The target is a NifU-like protein from the Parcubacteria group, or possibly one domain of it.

Target sequence: MNIYAQNILNHYQCPRHRGEMPAADASGRELNRSCGDEMTVYVKIKDGLVSAISFTGKGCAISTAAISILSEELIGLSKNEILKMDIDDIRKLLGIEISWRREKCALIGLRALQGALRSLGSDKL

The binder is a nanobody (VHH) of 115 residues, starting as: QVQLVESGGALVQPGGSLRLSCAASGFTVRGNLTRWYRQAPGKEREWVAGMFRSGILTSYEDSVKGRFTISRDDARNTVYLQMNSLKPEDTAVYYCNVLYGEHYWGQGTQVTVSS

Computed backbone of the complex, before any changes:
Amino acid sequence: MNIYAQNILNHYQCPRHRGEMPAADASGRELNRSCGDEMTVYVKIKDGLVSAISFTGKGCAISTAAISILSEELIGLSKNEILKMDIDDIRKLLGIEISWRREKCALIGLRALQGALRSLGSDKL
Amino acid sequence: QVQLVESGGALVQPGGSLRLSCAASGFTVRGNLTRWYRQAPGKEREWVAGMFRSGILTSYEDSVKGRFTISRDDARNTVYLQMNSLKPEDTAVYYCNVLYGEHYWGQGTQVTVSS
Repeated sequence: MNIYAQNILNHYQCPRHRGEMPAADASGRELNRSCGDEMTVYVKIKDGLVSAISFTGKGCAISTAAISILSEELIGLSKNEILKMDIDDIRKLLGIEISWRREKCALIGLRALQGALRSLGSDKL
Repeated sequence: QVQLVESGGALVQPGGSLRLSCAASGFTVRGNLTRWYRQAPGKEREWVAGMFRSGILTSYEDSVKGRFTISRDDARNTVYLQMNSLKPEDTAVYYCNVLYGEHYWGQGTQVTVSS
């Protein structure tokens, strides 16, 4: 098993920051009908920067590993930095090819996070 | 003590290229968010580019996307900004920033794009 597949399996079996977030500043929920995945992502903001990320829901190995990796990678980033992200960023983080059929699954956590951040508006920068 | 020292700023013609360096000491750039900002005369400091914690992902302000590239050399403990297709609007003092508990800044390096 190559190093990328090992990293995905590790994040799938031991997801970082899985759980509800008491007193979250925002949350976002996404459902992918193609793969049946559903995720809710919670965020806290401090001084205009993301200070905590957690998630709940059900996902495949790729979708779970993606949000698990993101929950560590994105701490300290601004809303605008995160809103610019897309599938190419997920592909880079996972280190694998992602078929077009699986792109929505791979993105579910990111889209939920971006939705949460958009719900905050500009007054929570 | 944390210290950031920018270098590489110069006077260049429109369409030219420059590479800025940000040498870090007192901490390692590996695993930490690093960003470039710039400040033109009479304007507020603006974000230009960032490198995420892993060094795998980068992000850019829209006006520089496709022209500027942030990179990191963990062995040299240095962050770079490669600037291509420079425009007069890119004239500014460029600052390196690291979030390591709190924000740390360098002194800046002047980039001037003029014919």

The site spans helices and loops of the target. It mixes nonpolar side chains (Leu74, Leu77, Met85, Leu93) with charged ones (Glu73, Glu81, Lys84, Asp89, Lys92) and the loop backbone of Ile75 and Gly76. Numbering runs sequentially along each chain and follows no antibody scheme. However believable they look, all structures and binding effects here are computed, not measured. Each candidate makes one substitution in the running best, initially the starting design.

The binder's Arg53, in CDR2, rests against the target's Ile75 and hydrogen-bonds to its backbone. Does Arg53Thr reduce predicted affinity for the target? Yes, it seems to decrease sharply. The candidate cannot be placed reliably on the target, perhaps because threonine is too short to reach that backbone.

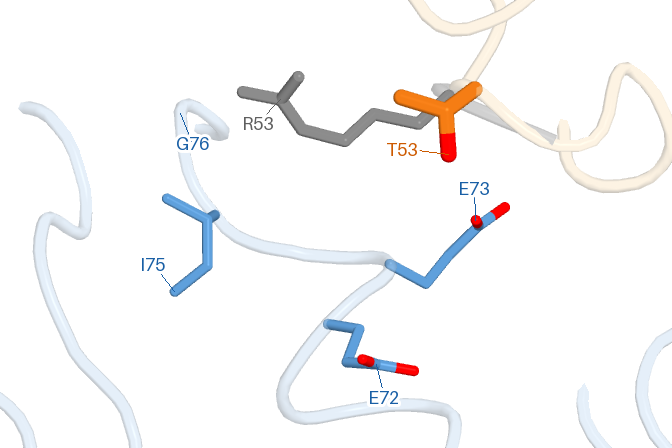
Arg53Thr laid onto the earlier pose, with the old side chain gray, the new one orange and the target's Glu72, Glu73, Ile75 and Gly76 blue. Only one of the repeated predictions is pictured each time, with dashes for its possible hydrogen bonds; only those that persist from model to model count as bonds in the text.

Also in CDR2, Leu57 lies against the target's Asp89, Lys92 and Leu93. True or false: compared with the running best, Leu57Phe changes predicted binding very little? False; it deteriorates badly. No dependable complex emerges, which suggests that a rigid ring is too bulky beside this helix.

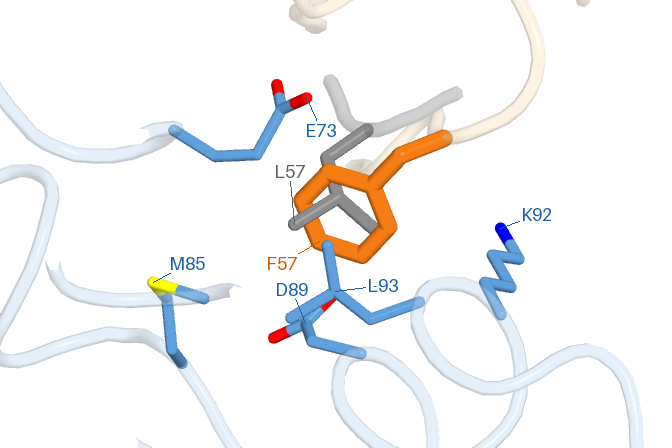
Leu57Phe beside the target's Asp89, Lys92 and Leu93.

Arg35, in CDR1, hydrogen-bonds to the backbone of the target's Gly76 and forms a salt bridge with its Glu81. Please excuse the basic question, but what does Arg35His do to computed affinity? It reduces it greatly. Histidine hydrogen-bonds to Glu81, but the salt bridge and backbone bond are gone, probably because it is shorter and mostly uncharged.

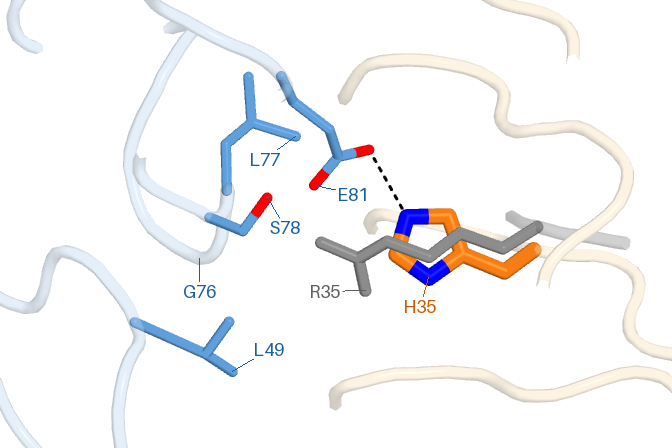
Arg35His with the target's Gly76 and Glu81.

Back in CDR2, Leu57 still meets the target's Asp89, Lys92 and Leu93. Does Leu57Val reduce predicted affinity? No, it seems to increase, and this candidate becomes the running best. Valine keeps Asp89 and Leu93 while letting go of Lys92. A compact side chain may fit the helix more comfortably, though the contacts alone do not explain the gain.

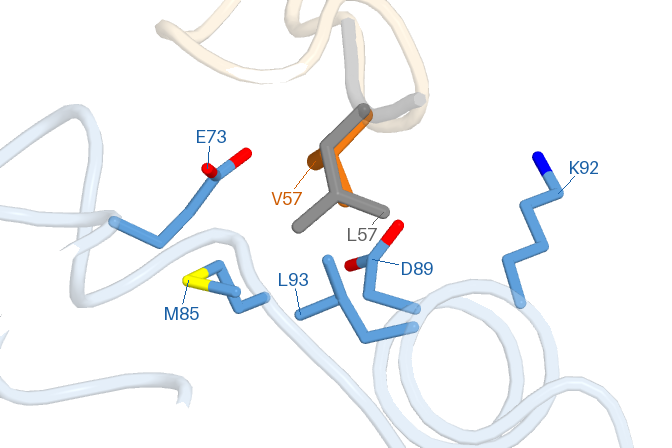
Leu57Val beside the target's Asp89, Lys92 and Leu93.

Phe52, in CDR2, nestles among the target's Glu73, Leu74, Leu77 and Met85. True or false: Phe52Leu changes modelled binding very little? False; it deteriorates severely. The binder's placement becomes uncertain. Leucine is hydrophobic too, but presumably cannot cover this largely nonpolar patch as a broad ring does.

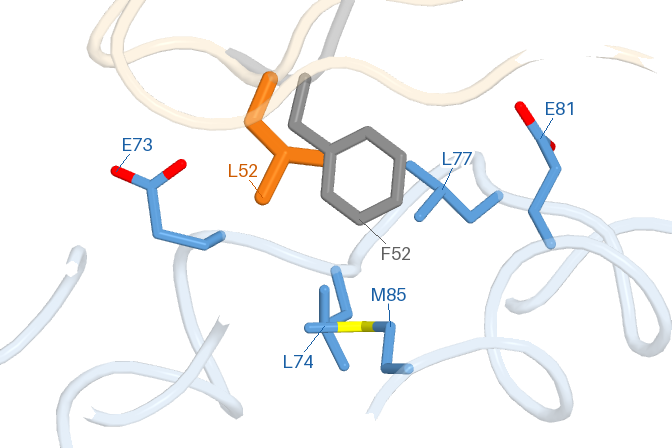
Phe52Leu among the target's Glu73, Leu74, Leu77 and Met85.

Next door, the binder's Arg53 retains its hydrogen bond to the backbone of the target's Ile75. What does Arg53Asn do to predicted affinity? It reduces it steeply, leaving no trustworthy bound structure. Asparagine can donate hydrogen bonds, but like threonine it probably lacks the reach, and it also gives up the positive charge.

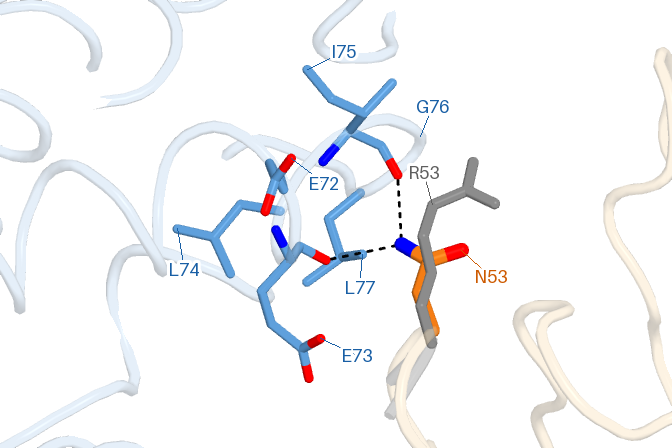
Arg53Asn near the target's Glu73, Ile75 and Gly76.

Ile56, in CDR2, leans on the target's Lys92 and Leu93. Does Ile56Thr reduce computed affinity? Yes, it seems to fall a long way, and the binding arrangement is unresolved. Threonine keeps the branched shape but is smaller and more polar, likely a poor match for leucine and the hydrocarbon stem of lysine.

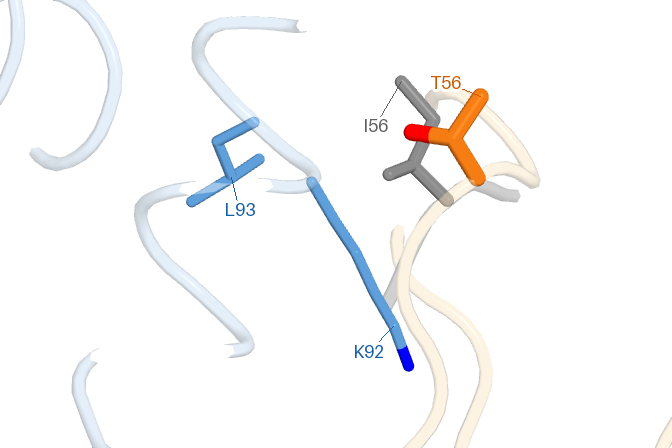
Ile56Thr with the target's Lys92 and Leu93.

The binder's Ile56 therefore stays against the target's Lys92 and Leu93. True or false: Ile56Pro makes little difference to predicted binding? False; it becomes much worse, with no reliable placement on the target. Proline's ring closes onto its own backbone, so it may both withdraw nonpolar surface and distort CDR2.

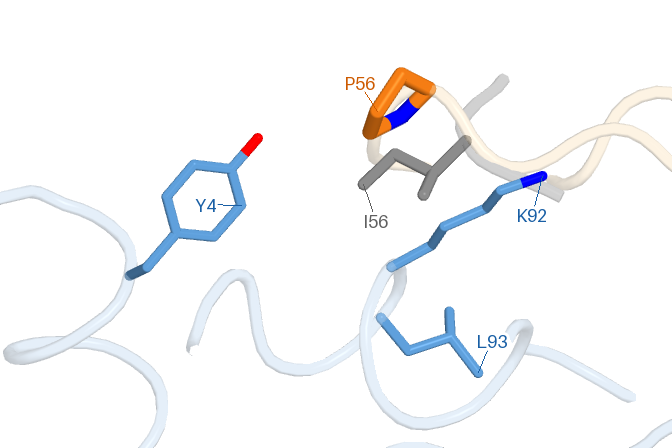
Ile56Pro with the target's Tyr4, Lys92 and Leu93.

In CDR1, Arg35 links the target's Gly76 backbone to its Glu81. What does Arg35Asn do to expected affinity? It lowers it drastically. The complex is too uncertain for contacts to be read, but a short, neutral amide cannot form a salt bridge and is unlikely to span those partners.

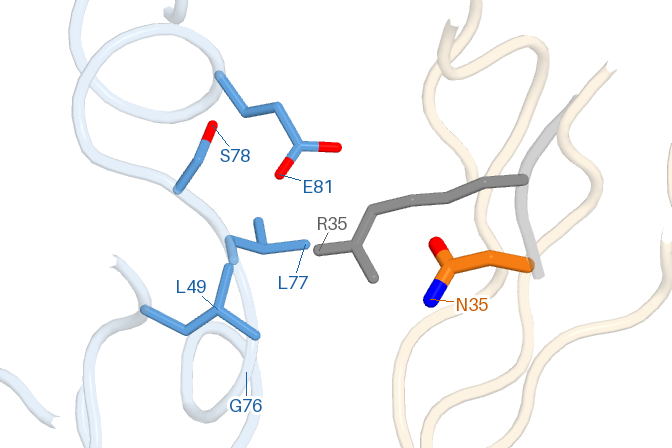
Arg35Asn near the target's Gly76, Ser78 and Glu81.

Tyrosine is a larger replacement for the same Arg35, the binder's link to the target's Gly76 and Glu81. Does Arg35Tyr reduce predicted affinity? Yes, it seems to drop heavily, and no convincing complex forms. Size and a hydroxyl apparently cannot stand in for a flexible chain with a positive tip.

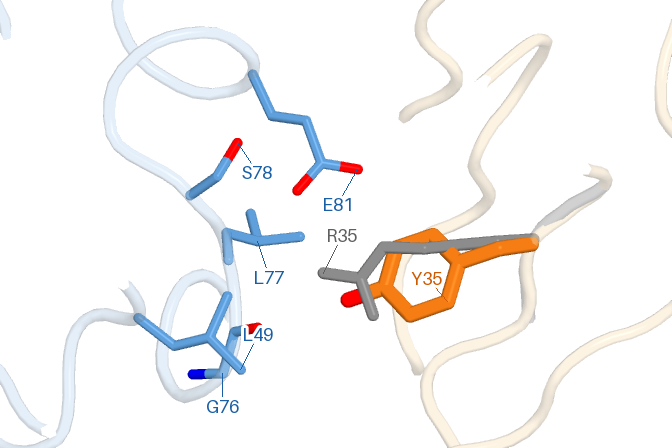
Arg35Tyr laid onto the earlier pose, near the target's Gly76 and Glu81.

The ring of the binder's Phe52 covers the target's Glu73, Leu74, Leu77 and Met85. True or false: Phe52Ile leaves computed binding about the same? False; it deteriorates greatly, and the binder finds no well-defined position. As with leucine, hydrophobicity seems insufficient without the ring's size and flatness.

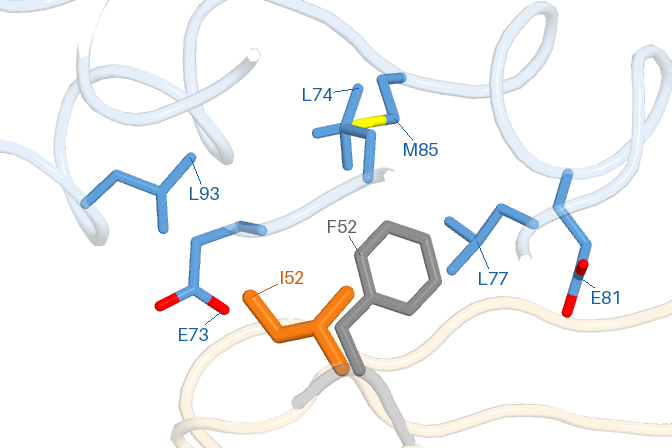
Phe52Ile among the target's Leu74, Leu77 and Met85.

Over in CDR3, Leu99 touches the target's Gly76. What does Leu99Tyr do to predicted affinity? It raises it, and the substitution joins Leu57Val in the running best. Tyrosine now rests on Leu49, in a strand of the target. Its longer side chain plausibly finds more nonpolar surface there than glycine could offer.

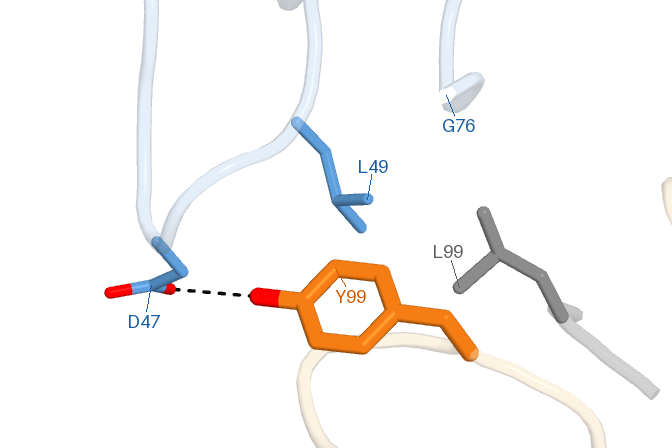
Leu99Tyr with the target's Asp47, Leu49 and Gly76.

The binder's Phe52 still sits against the target's Glu73, Leu74, Leu77 and Met85. Does Phe52Glu reduce modelled affinity? Yes, it seems to plunge, and no credible bound arrangement remains. A carboxylate is probably costly to bury here, and the target's Glu73 and Glu81 may repel it.

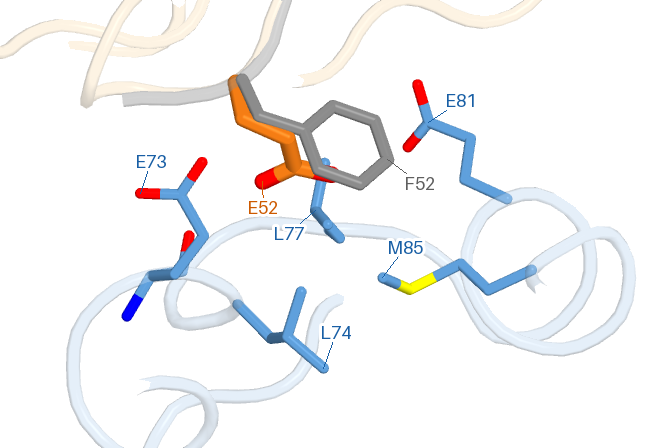
Phe52Glu laid onto the earlier pose, among the target's Glu73, Leu77, Glu81 and Met85.

Val57 in CDR2 contacts the target's Asp89 and Leu93. True or false: compared with the running best, Val57Phe changes predicted binding very little? False; it worsens sharply, and the docking is unreliable. Phenylalanine fares poorly whether it replaces leucine or valine, strengthening the inference that room here is limited.

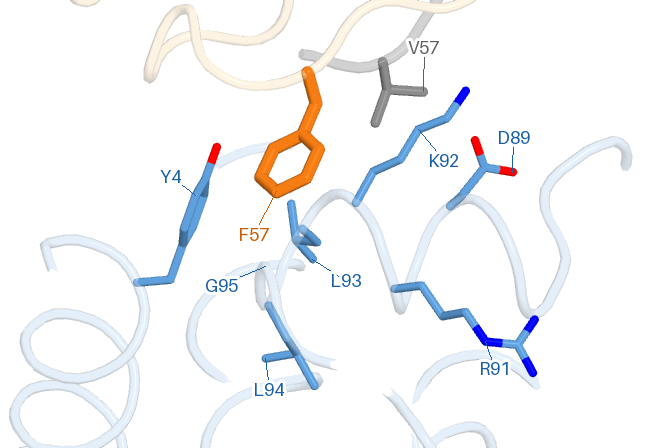
Val57Phe beside the target's Asp89, Lys92 and Leu93.

Ser59, further along CDR2, only grazes the target's Lys84. It may sound a simple question, but what does Ser59Thr do to computed affinity? It reduces it greatly. Threonine makes no lasting contact with the target, and losing so faint a touch does not explain so large a drop.

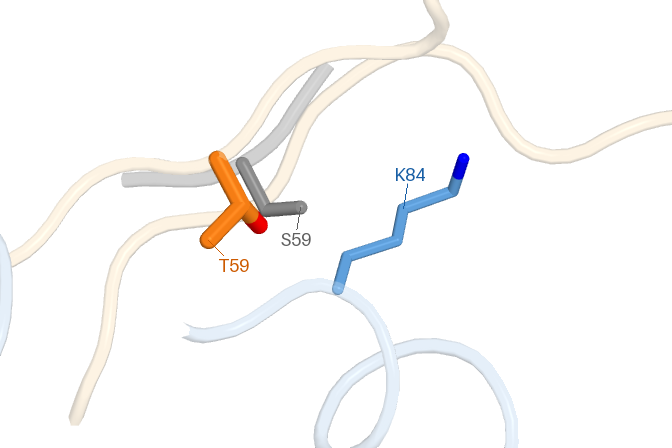
Ser59Thr near the target's Lys84.

Leu33, in CDR1, lies against the target's loop at Gly76 and Leu77. Does Leu33Asn reduce predicted affinity? No, it seems to increase, and the running best now carries Leu33Asn + Leu57Val + Leu99Tyr. Asparagine keeps the Leu77 contact and hydrogen-bonds to the backbone of the target's Ile75, while the binder's Tyr99 gains contact with the target's Asp47. An amide probably suits this accessible backbone better than a hydrocarbon does.

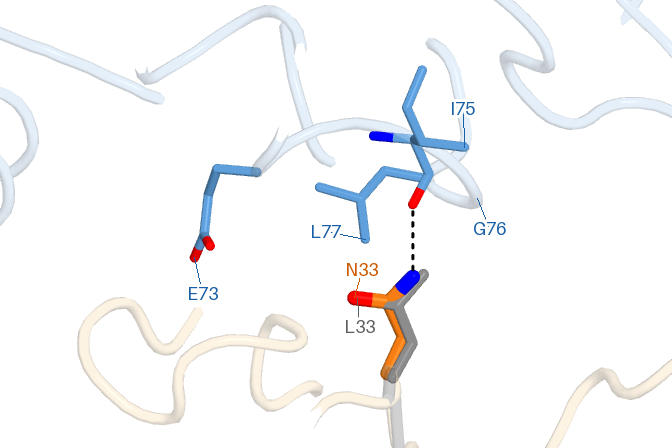
Leu33Asn with the target's Ile75, Gly76 and Leu77.

In this running best, the binder's Phe52 touches the target's Glu81 as well as Glu73, Leu74, Leu77 and Met85. True or false: Phe52Pro hardly alters modelled binding? False; it deteriorates badly. Proline keeps only Glu73 and Leu77. The binder's Val57 picks up the target's Lys92, while framework Trp47 loses the target's Lys84, hinting that the nanobody shifts over an underfilled patch.

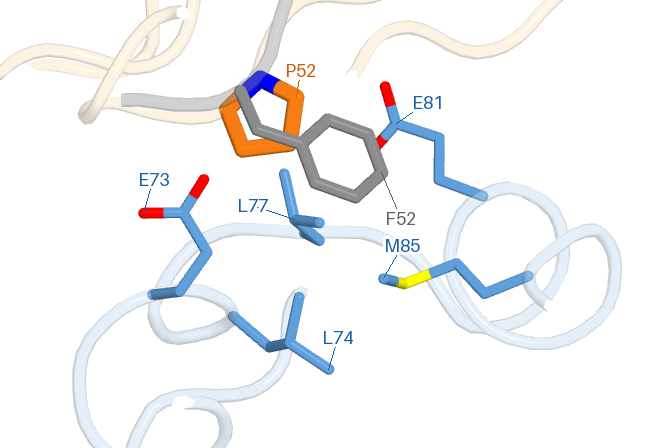
Phe52Pro among the target's Glu73, Leu74, Leu77, Glu81 and Met85.

Ser54, in CDR2, hydrogen-bonds to the target's Glu73 through both its backbone and its side chain. What does Ser54Trp do to predicted affinity? It cuts it severely, leaving the bound structure in doubt. Tryptophan removes the hydroxyl, and its bulk likely pushes the binder's backbone away from the glutamate.

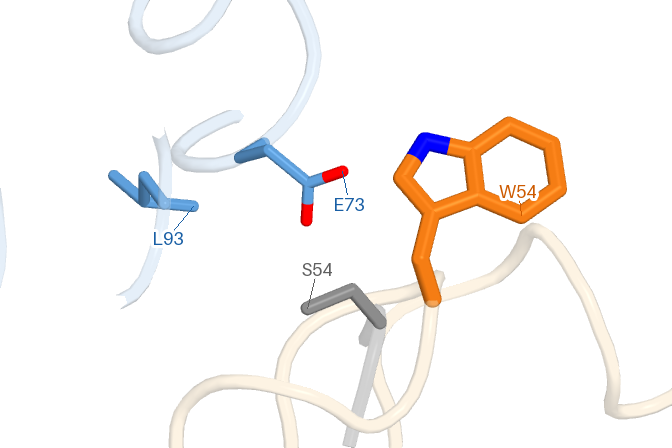
Ser54Trp with the target's Glu73 and Leu93.

The binder's Arg35 now lies along the target's Glu81, keeping that salt bridge and its hydrogen bond to the Gly76 backbone. Does Arg35Leu reduce expected affinity? Yes, it seems to decrease greatly, and the candidate cannot be positioned with any certainty. Leucine's side chain can make neither polar interaction, which is the likely cause.

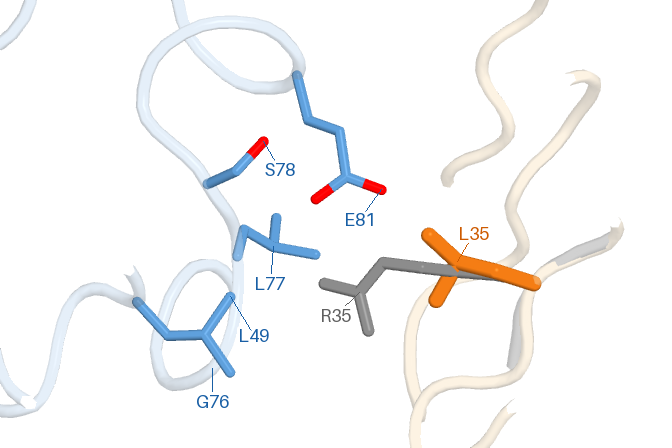
Arg35Leu laid onto the earlier pose, near the target's Gly76 and Glu81.

The best design overall is Leu33Asn + Leu57Val + Leu99Tyr. It is predicted to bind far better than the starting design, and its interface is modelled with confidence.

Final sequence: QVQLVESGGALVQPGGSLRLSCAASGFTVRGNNTRWYRQAPGKEREWVAGMFRSGIVTSYEDSVKGRFTISRDDARNTVYLQMNSLKPEDTAVYYCNVYYGEHYWGQGTQVTVSS

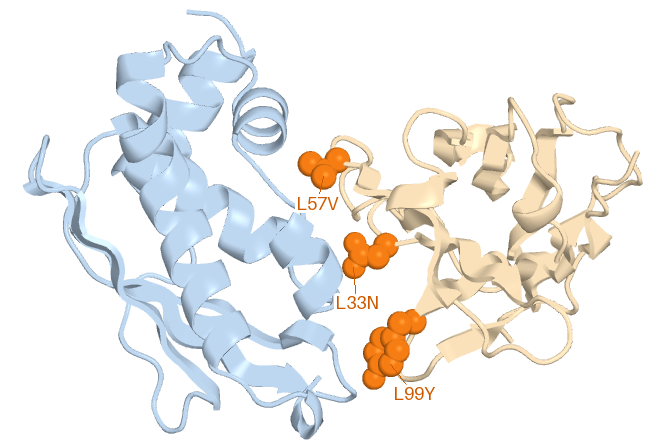
The whole final complex, with the target pale blue, the binder pale orange and the side chains of Leu33Asn + Leu57Val + Leu99Tyr as orange spheres.

Against this target, the predictions favor a closely fitted nonpolar center supplied by CDR2. Binder position 52 wants phenylalanine's broad ring over the target's Leu74, Leu77 and Met85. Isoleucine at 56 and a compact valine at 57 suit the target's helix around Leu93.

Around that center, they favor polar groups of suitable reach. The binder's Asn33 and Arg53 hydrogen-bond to the backbone of the target's Ile75, its Arg35 joins the target's Gly76 backbone and Glu81, and its small Ser54 holds the target's Glu73. In CDR3, Tyr99 rests on the target's Leu49 and Asp47, hydrogen-bonding to the latter in the final model. Framework Trp47 meets the target's Glu81 and Lys84, and framework Asp62 forms a salt bridge with that lysine, though no candidate tests either position.

The predictions argue against replacing the binder's arginines at 35 and 53, putting smaller or acidic side chains at 52, using threonine or proline at 56, and adding large rings at 54 or 57. They also favor keeping serine over threonine at 59, although it scarcely meets the target.